# Nanobody substitutions against a Staphylococcus auricularis DUF1798 protein

The nanobody covered a patch of helices and loops on the DUF1798 domain-containing protein of Staphylococcus auricularis, where exposed phenylalanines and small hydrophobic side chains lay among charged and polar ones. All structures and binding effects described here were computed, and none was measured.

Target, possibly one domain of the full protein: MIETLDQLLALLTTMSQTYERAKKEGDFDFFEVVQPFAEKVDQTLDQFKTFNKEVVRLPYMNQTKFDLLIENMKALSVECHFQRTSRKLFTEKLKATHYDLNYIKRNEL

Starting nanobody: QVQLVESGGGLVQPGRSLRLSCAASGYTISDKVMAWYRQAPGKQRELVASINFAGTGHYADSVKGRFTISRDNGKNTVYLQMNSLKPEDTAVYYCNVFATDYWGQGTQVTVSS

The predicted pose of the binder on its target:
């Protein structure tokens, strides 16, 4: 589980960097960049879903929060590539996702 | 319950046009990237077109200049205008919320003399 969580956290860092480039330079190419990246994130999330049981047993976690974490990570993976993505909404979703992943990681110890 | 329902498929002669529709329910698509895929018999499903939430379309090389993706957020619906149809365009066409597990059941398009 720790390895998959570290991969997801690294992908969030990449999404943050990608978003800043999109804001400065414009949208990324859909077929060359967006699609392959979204597929990579989806594959990593499929690995993370195998830990569904362990995660939802943690304090302040449940199935709804787990599903939302997955959904938000998928949304970020696409949204980070577009200049029109709201900075406020993107940043709020990114921070919430980062917090949740770190919470889960800390409780794995 | 999220549903995506495709319509507008059929049998047409080469050079003709079809307009596919994808109506979403239980899910708001206005802030999503929407996509059309197709799958011919014995082939892998391929991405044909996508449209971002700003209304910008992107196309596979095989359909560029012939197909146009569009959206009507007021109707929660995505369209694929398919002009100058070729036998190679024969496939089942699927609507998808890009990067999600939300898929339609598909609509058959057959281009034959």
């Amino acid at each position: 589980m720790i390895e998959t969580l570290d991969q997801l956290l690294a992908l969030l860092t990449t999404m943050s960097q990608t978003y800043e480039r999109a804001k400065k330079e414009g949208d990324f190419d859909f077929f060359e960049v967006v699609q392959p990246f979204a597929e990579k994130v989806d594959q990593t999330l499929d690995q993370f879903k195998t830990f569904n049981k362990e995660v939802v047993r943690l304090p302040y976690m449940n199935q709804t929060k787990f599903d939302l974490l997955i959904e938000n990570m998928k949304a970020l993976s696409v949204e980070c590539h577009f200049q029109r993505t709201s900075r406020k909404l993107f940043t709020e979703k990114l921070k919430a996702t980062h917090y949740d992943l770190n919470y889960i990681k800390r409780n794995e110890l | 319950q999220v549903q995506l329902v495709e319509s507008g498929g059929g049998l047409v002669q080469p050079g003709r046009s079809l307009r596919l529709s994808c109506a979403a329910s239980g899910y708001t698509i206005s802030d999503k990237v929407m996509a059309w895929y197709r799958q011919a018999p014995g082939k892998q499903r391929e991405l044909v077109a996508s449209i971002n939430f700003a209304g910008t379309g992107h196309y596979a090389d095989s359909v560029k200049g012939r197909f146009t993706i569009s959206r009507d957020n007021g109707k929660n619906t995505v369209y694929l205008q398919m002009n100058s149809l070729k036998p190679e365009d024969t496939a089942v066409y699927y609507c998808n919320v890009f990067a999600t597990d939300y898929w339609g059941q598909g609509t058959q398009v057959t281009v034959s003399s």

Numbering is sequential along each chain and follows no antibody scheme. At the start, the binder's L47, S50 and H58 lay against target F30, with L47 and H58 also reaching F31. Binder V33 met target V78 and F82, binder F53 and A54 met target R84, and binder F98 contacted target F30, Q35, A38 and V78.

Each variant carried one substitution in the binder and was compared with the reference, the best design up to that point.

## 1. Position 98 in CDR3

F to H at position 98 was predicted to weaken binding. The phenylalanine had packed against target F30, Q35, A38 and V78, whereas the variant could not be placed reliably. A smaller, more polar ring probably suited this largely hydrophobic site less well.

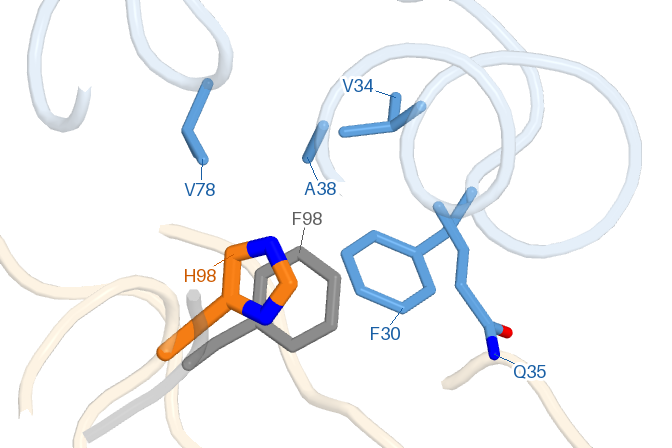
F to H at position 98 near target F30, Q35, A38 and V78, with the old side chain gray, the new one orange and target residues blue. The close-ups each come from a single predicted structure, whose polar contacts are dashed; a bond that most other predictions lack is treated as absent in the text.

## 2. Position 59 in CDR2

Y to W at position 59 was predicted to be tolerated, ranking about level with the reference. Both rings only grazed target F31, so the larger one apparently found little extra surface to cover. Tyrosine stayed.

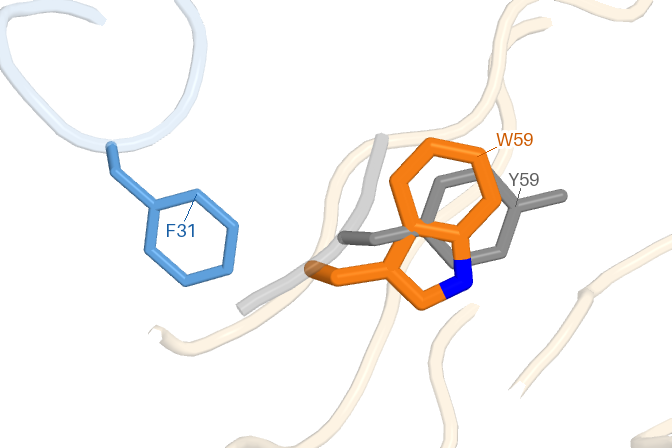
Y to W at position 59, beside target F31.

## 3. Position 100 in CDR3

T to S at position 100 was predicted to strengthen binding. Threonine had made no consistent contact, and serine only brushed target K74, but binder Y102 gained a hydrogen bond to target E71. Removing the branching methyl group may have let the loop settle differently. This variant became the reference.

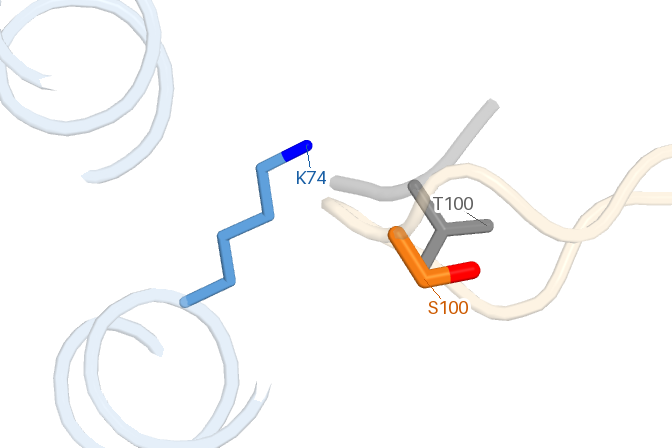
T to S at position 100, beside target K74.

## 4. Position 102 in CDR3

With Y to N at position 102, predicted affinity was much lower. Tyrosine had both packed against target E71 and hydrogen-bonded to it. Asparagine can donate hydrogen bonds too, but was probably too short to take over. The variant's placement was uncertain.

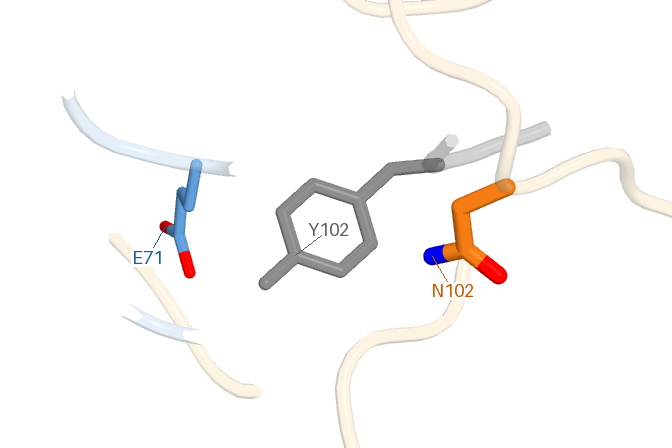
Y to N at position 102 near target E71, with the variant laid onto the earlier design's pose.

## 5. Position 98 in CDR3

The variant with F to Q at position 98 ranked far lower. No dependable binding arrangement emerged. A flexible, polar amide was presumably a poor replacement for the flat hydrophobic ring that had rested among target F30, Q35, A38 and V78.

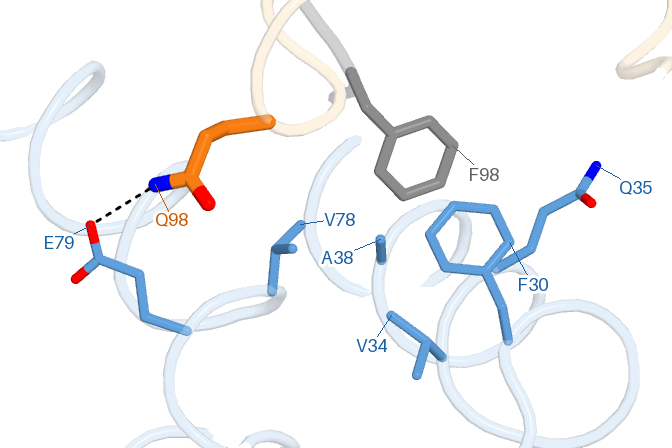
F to Q at position 98, among target F30, Q35, A38 and V78.

## 6. Position 54 in CDR2

A to W at position 54 was predicted to bind more weakly. Alanine had only skimmed target R84, while tryptophan packed against both R84 and F82. Binder V33, L47 and A60 also gained contacts, but binder F53 lost its packing on target F82. The bulky ring may have displaced its neighbor, and the added contacts brought no net benefit.

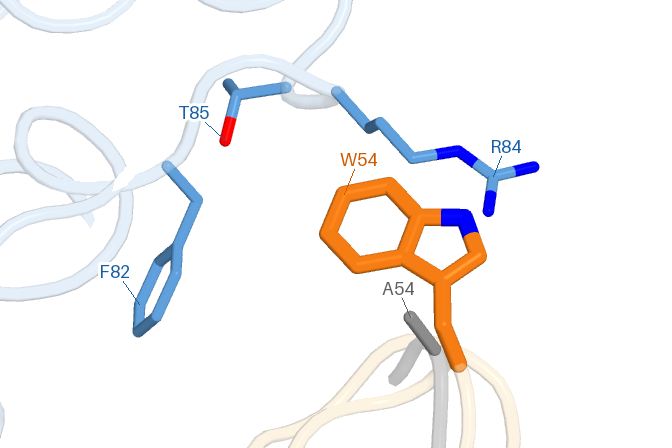
A to W at position 54, near target F82, R84 and T85.

## 7. Position 58 in CDR2

H to S at position 58 raised predicted affinity. Serine packed against target F30 and F31 just as histidine had, so the contacts did not explain the gain. A smaller side chain may simply have fitted more easily beside these rings. S58 joined S100 in the reference.

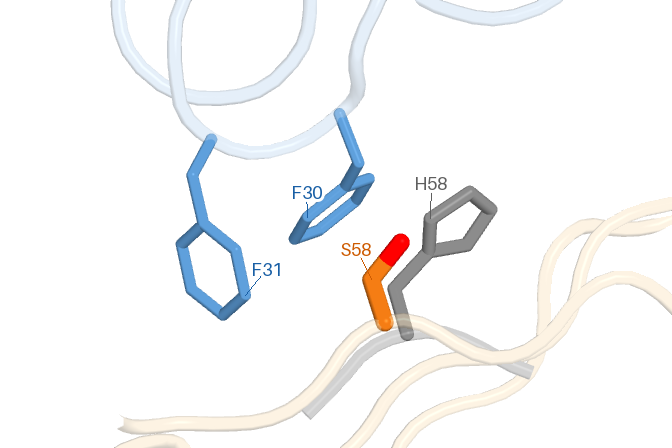
H to S at position 58, beside target F30 and F31.

## 8. Position 99 in CDR3

A to E at position 99 was predicted to be severely damaging. Alanine had lightly touched target A38, K74 and V78. Glutamate packed against A38 and V78 but brought its negative charge close to target D42, a likely source of repulsion. Binder A54 and A60 gained contacts, while the hydrogen bond from binder Y102 to target E71 and the packing of binder F53 on target F82 disappeared.

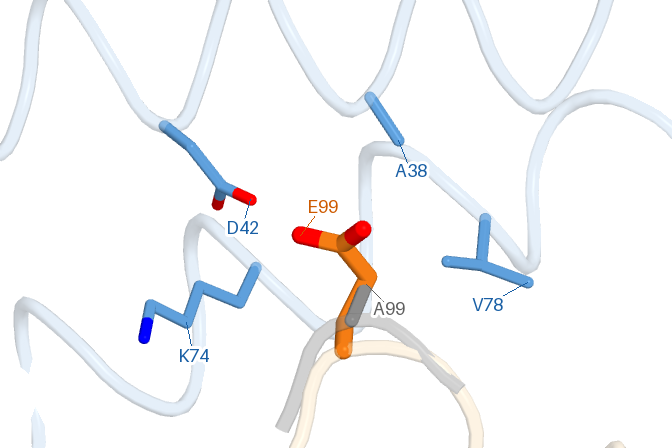
A to E at position 99, near target A38, D42, K74 and V78.

## 9. Position 53 in CDR2

F to Y at position 53 left predicted affinity essentially unchanged. Phenylalanine had rested against target F82 and T85. Tyrosine kept F82, exchanged T85 for R84 and made a backbone hydrogen bond to R84. These changes seemed to balance out, and the substitution was not kept.

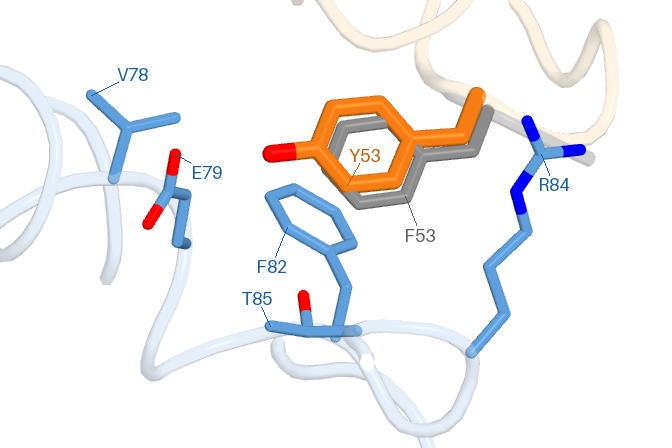
F to Y at position 53, near target F82, R84 and T85.

## 10. Position 98 in CDR3

F to L at position 98 was predicted to weaken binding sharply. Leucine preserved hydrophobicity, yet the variant found no convincing position on the target. This suggested that spanning target F30, Q35, A38 and V78 also depended on the size and flat shape of the phenyl ring.

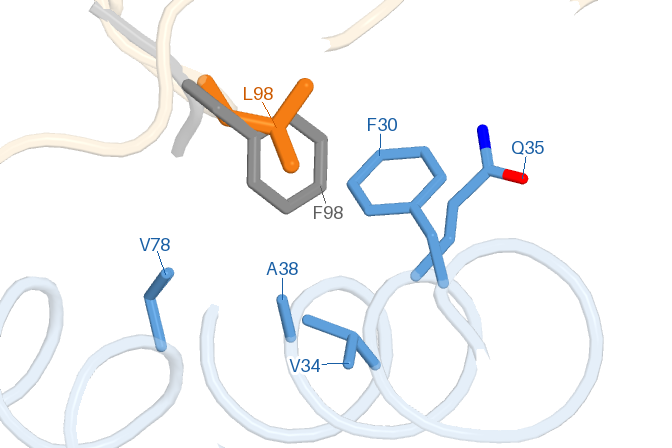
F to L at position 98 among target F30, Q35, A38 and V78, with the variant laid onto the earlier design's pose.

## 11. Position 52 in CDR2

N to M at position 52 ranked far below the reference. Asparagine had packed against target F82. Methionine kept that contact and added target F30, which binder V33 now reached as well. These contacts did not account for the drop, though a longer, nonpolar side chain may have fitted poorly near target D27.

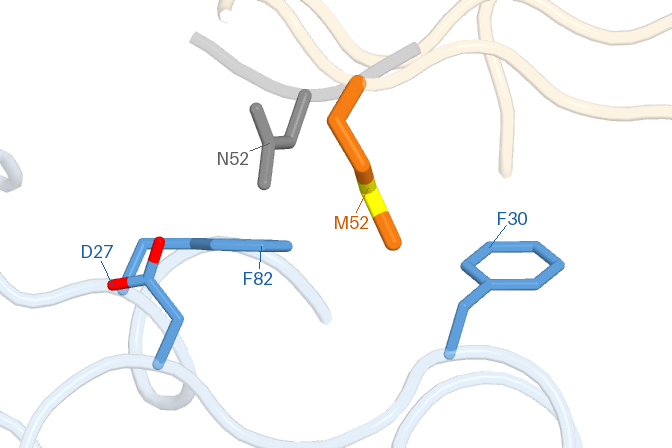
N to M at position 52, near target D27, F30 and F82.

## 12. Position 102 in CDR3

The variant with Y to G at position 102 was predicted to bind far more weakly. The hydrogen bond to target E71 was lost, and glycine made no lasting contact in its place. Together with the asparagine result, this pointed to a need for tyrosine's reach, although glycine may also have loosened the loop.

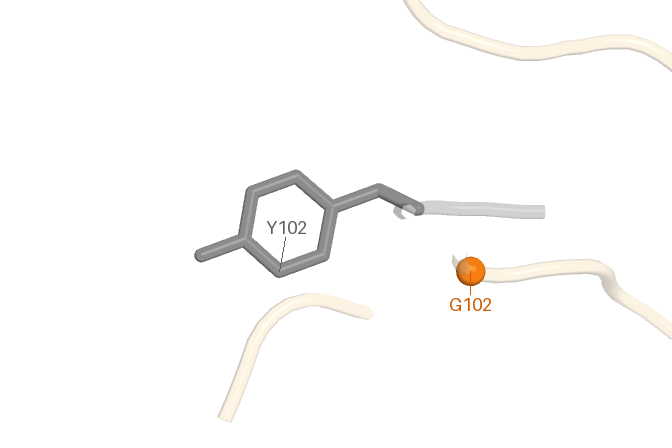
Y to G at position 102, with the old binder laid onto the new pose and no target residue close enough to be drawn.

## 13. Position 52 in CDR2

N to K at position 52 lowered predicted affinity. Lysine kept the packing on target F82 and formed a salt bridge with target D27, while binder L47 gained contact with target Q35. The charge pairing apparently did not repay the cost of accommodating a long, flexible side chain.

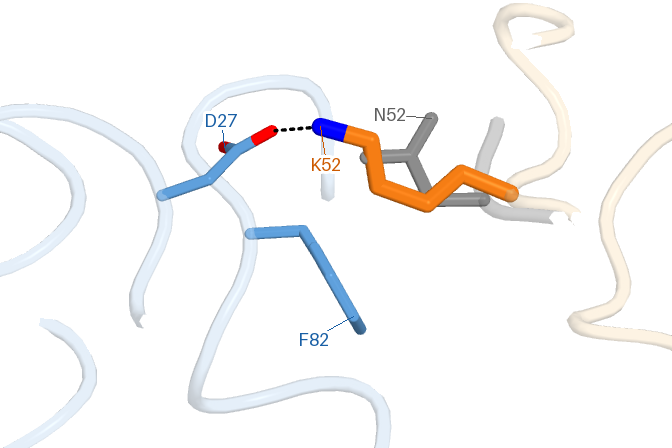
N to K at position 52, beside target D27 and F82.

## 14. Position 52 in CDR2

N to H at position 52 also ranked lower. Like asparagine, histidine packed against target F82, and binder V33, L47 and A60 picked up target F30, Q35 and F31, respectively. No lost contact explained the result, but polarity alone seemed insufficient in a side chain larger than asparagine.

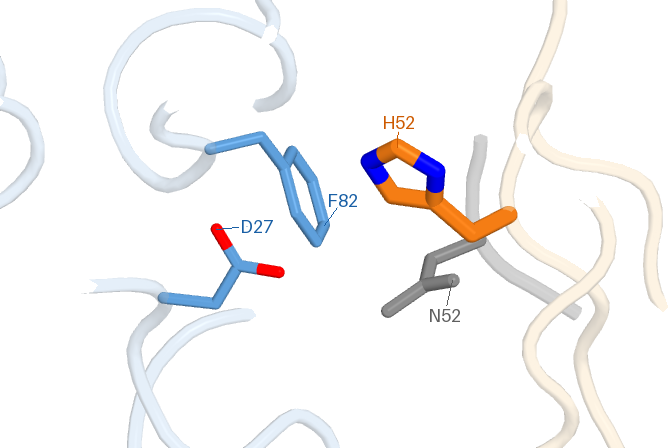
N to H at position 52, beside target D27 and F82.

## 15. Position 52 in CDR2

N to W at position 52 was predicted to be highly damaging. Where asparagine had sat against target F82, tryptophan left the complex without a trustworthy model. Every replacement here was larger than asparagine and ranked lower, which suggested limited room.

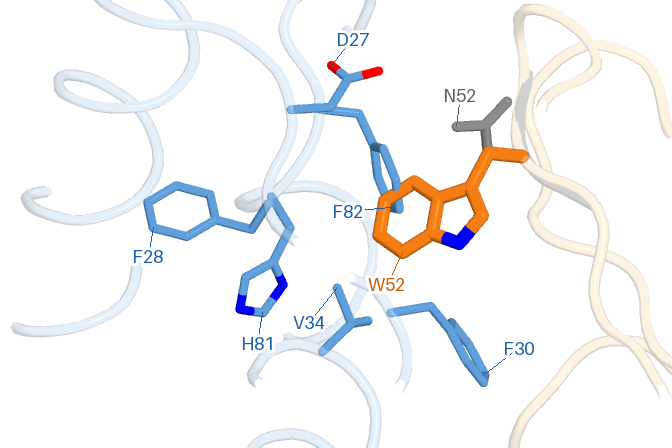
N to W at position 52 near target D27, F30 and F82, with the variant laid onto the earlier design's pose.

## 16. Position 98 in CDR3

Predicted affinity fell steeply with F to W at position 98. The variant could not be positioned with confidence, so its contacts were unknown. The double ring may have been too large for the space among target F30, Q35, A38 and V78. Neither aromaticity nor hydrophobicity had been enough to stand in for phenylalanine.

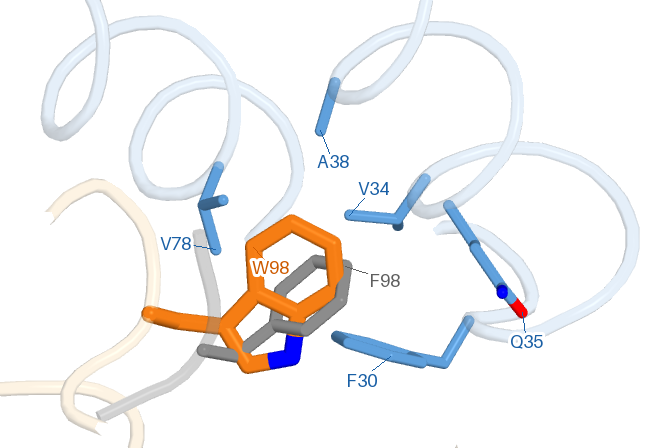
F to W at position 98, among target F30, Q35, A38 and V78.

## 17. Position 53 in CDR2

F to Q at position 53 was predicted to bind more tightly. Glutamine kept the packing on target F82, added packing and a backbone hydrogen bond at R84, and hydrogen-bonded to T85, which phenylalanine had only rested against. Binder A54 also gained packing on target R84. Tyrosine had made the same F82 and R84 contacts without benefit, so the T85 bond was a plausible source of the gain. Q53 entered the reference.

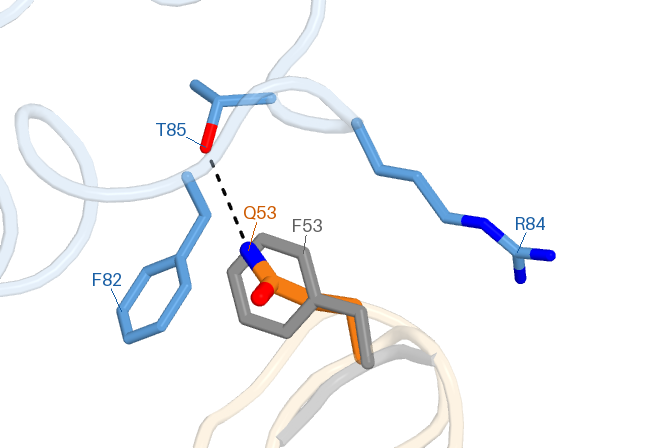
F to Q at position 53, beside target F82, R84 and T85.

## 18. Position 30 in CDR1

S to R at position 30 made little difference to predicted binding. Neither side chain held a contact with the target, so the added charge apparently had no partner. Serine was retained.

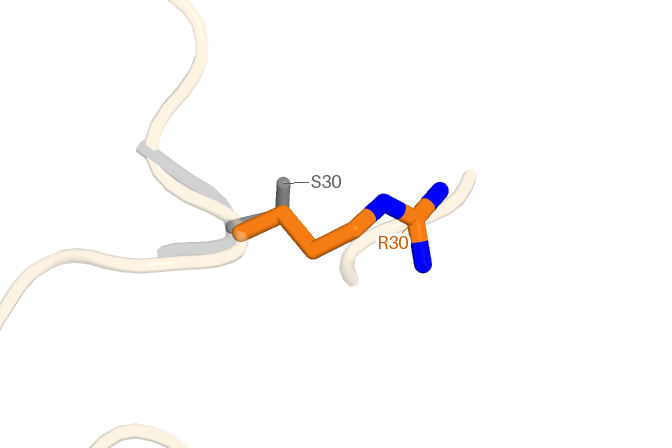
S to R at position 30, with no target residue close enough to be drawn.

## 19. Position 58 in CDR2

S to E at position 58 was predicted to weaken binding. Glutamate still packed against target F30 and F31 and added a hydrogen bond to the F30 backbone. However, its charge lay near target D29, and binder Q53 lost its packing on target R84. Repulsion and extra bulk probably outweighed the new bond, so serine stayed.

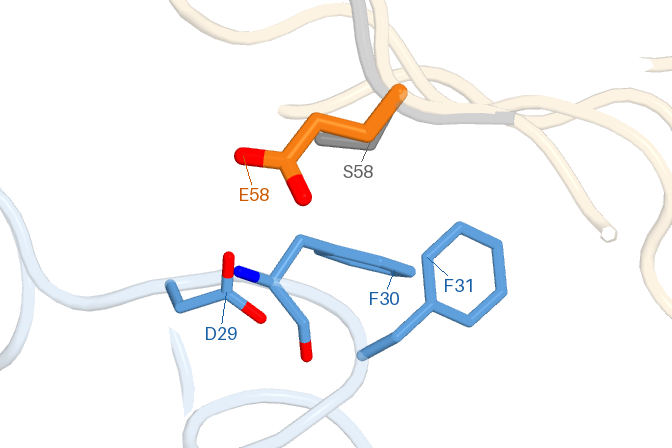
S to E at position 58, near target D29, F30 and F31.

## The best design and what the target favored

The best design combined T to S at position 100, H to S at position 58 and F to Q at position 53. It ranked far higher than the start, and its interface was predicted with confidence.

Final nanobody: QVQLVESGGGLVQPGRSLRLSCAASGYTISDKVMAWYRQAPGKQRELVASINQAGTGSYADSVKGRFTISRDNGKNTVYLQMNSLKPEDTAVYYCNVFASDYWGQGTQVTVSS

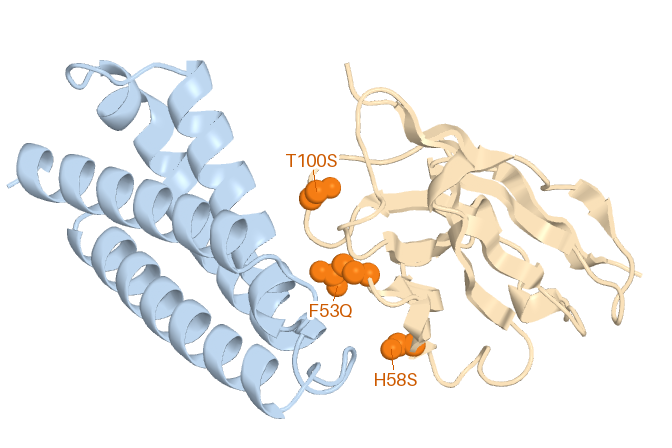
The whole final complex, with the target pale blue, the binder pale orange and the side chains that differ from the start as orange spheres.

The predictions favored a hydrophobic center, with phenylalanine at binder position 98 against target F30, Q35, A38 and V78. Binder V33 covered target V78 and F82, while binder L47, S50 and a small, neutral S58 lined the target's F30 and F31 loop.

Around that center, they favored polar side chains of suitable length: binder N52 hydrogen-bonding to target D27, binder Q53 to target R84 and T85, and binder Y102 to target E71, with serine at nearby position 100. Salt bridges joined binder D101 to target K74 and binder K32 to target E79, although K32 also lay near the like charge of target K93. Neither of these binder positions was varied.

The predictions argued against replacing binder F98 or Y102, adding bulk at positions 52 and 54, and placing acidic side chains at 58 or 99, near target D29 and D42. Larger side chains at binder positions 30 and 59 offered nothing. Overall, they favored close fit and well-placed hydrogen bonds over simply adding contacts.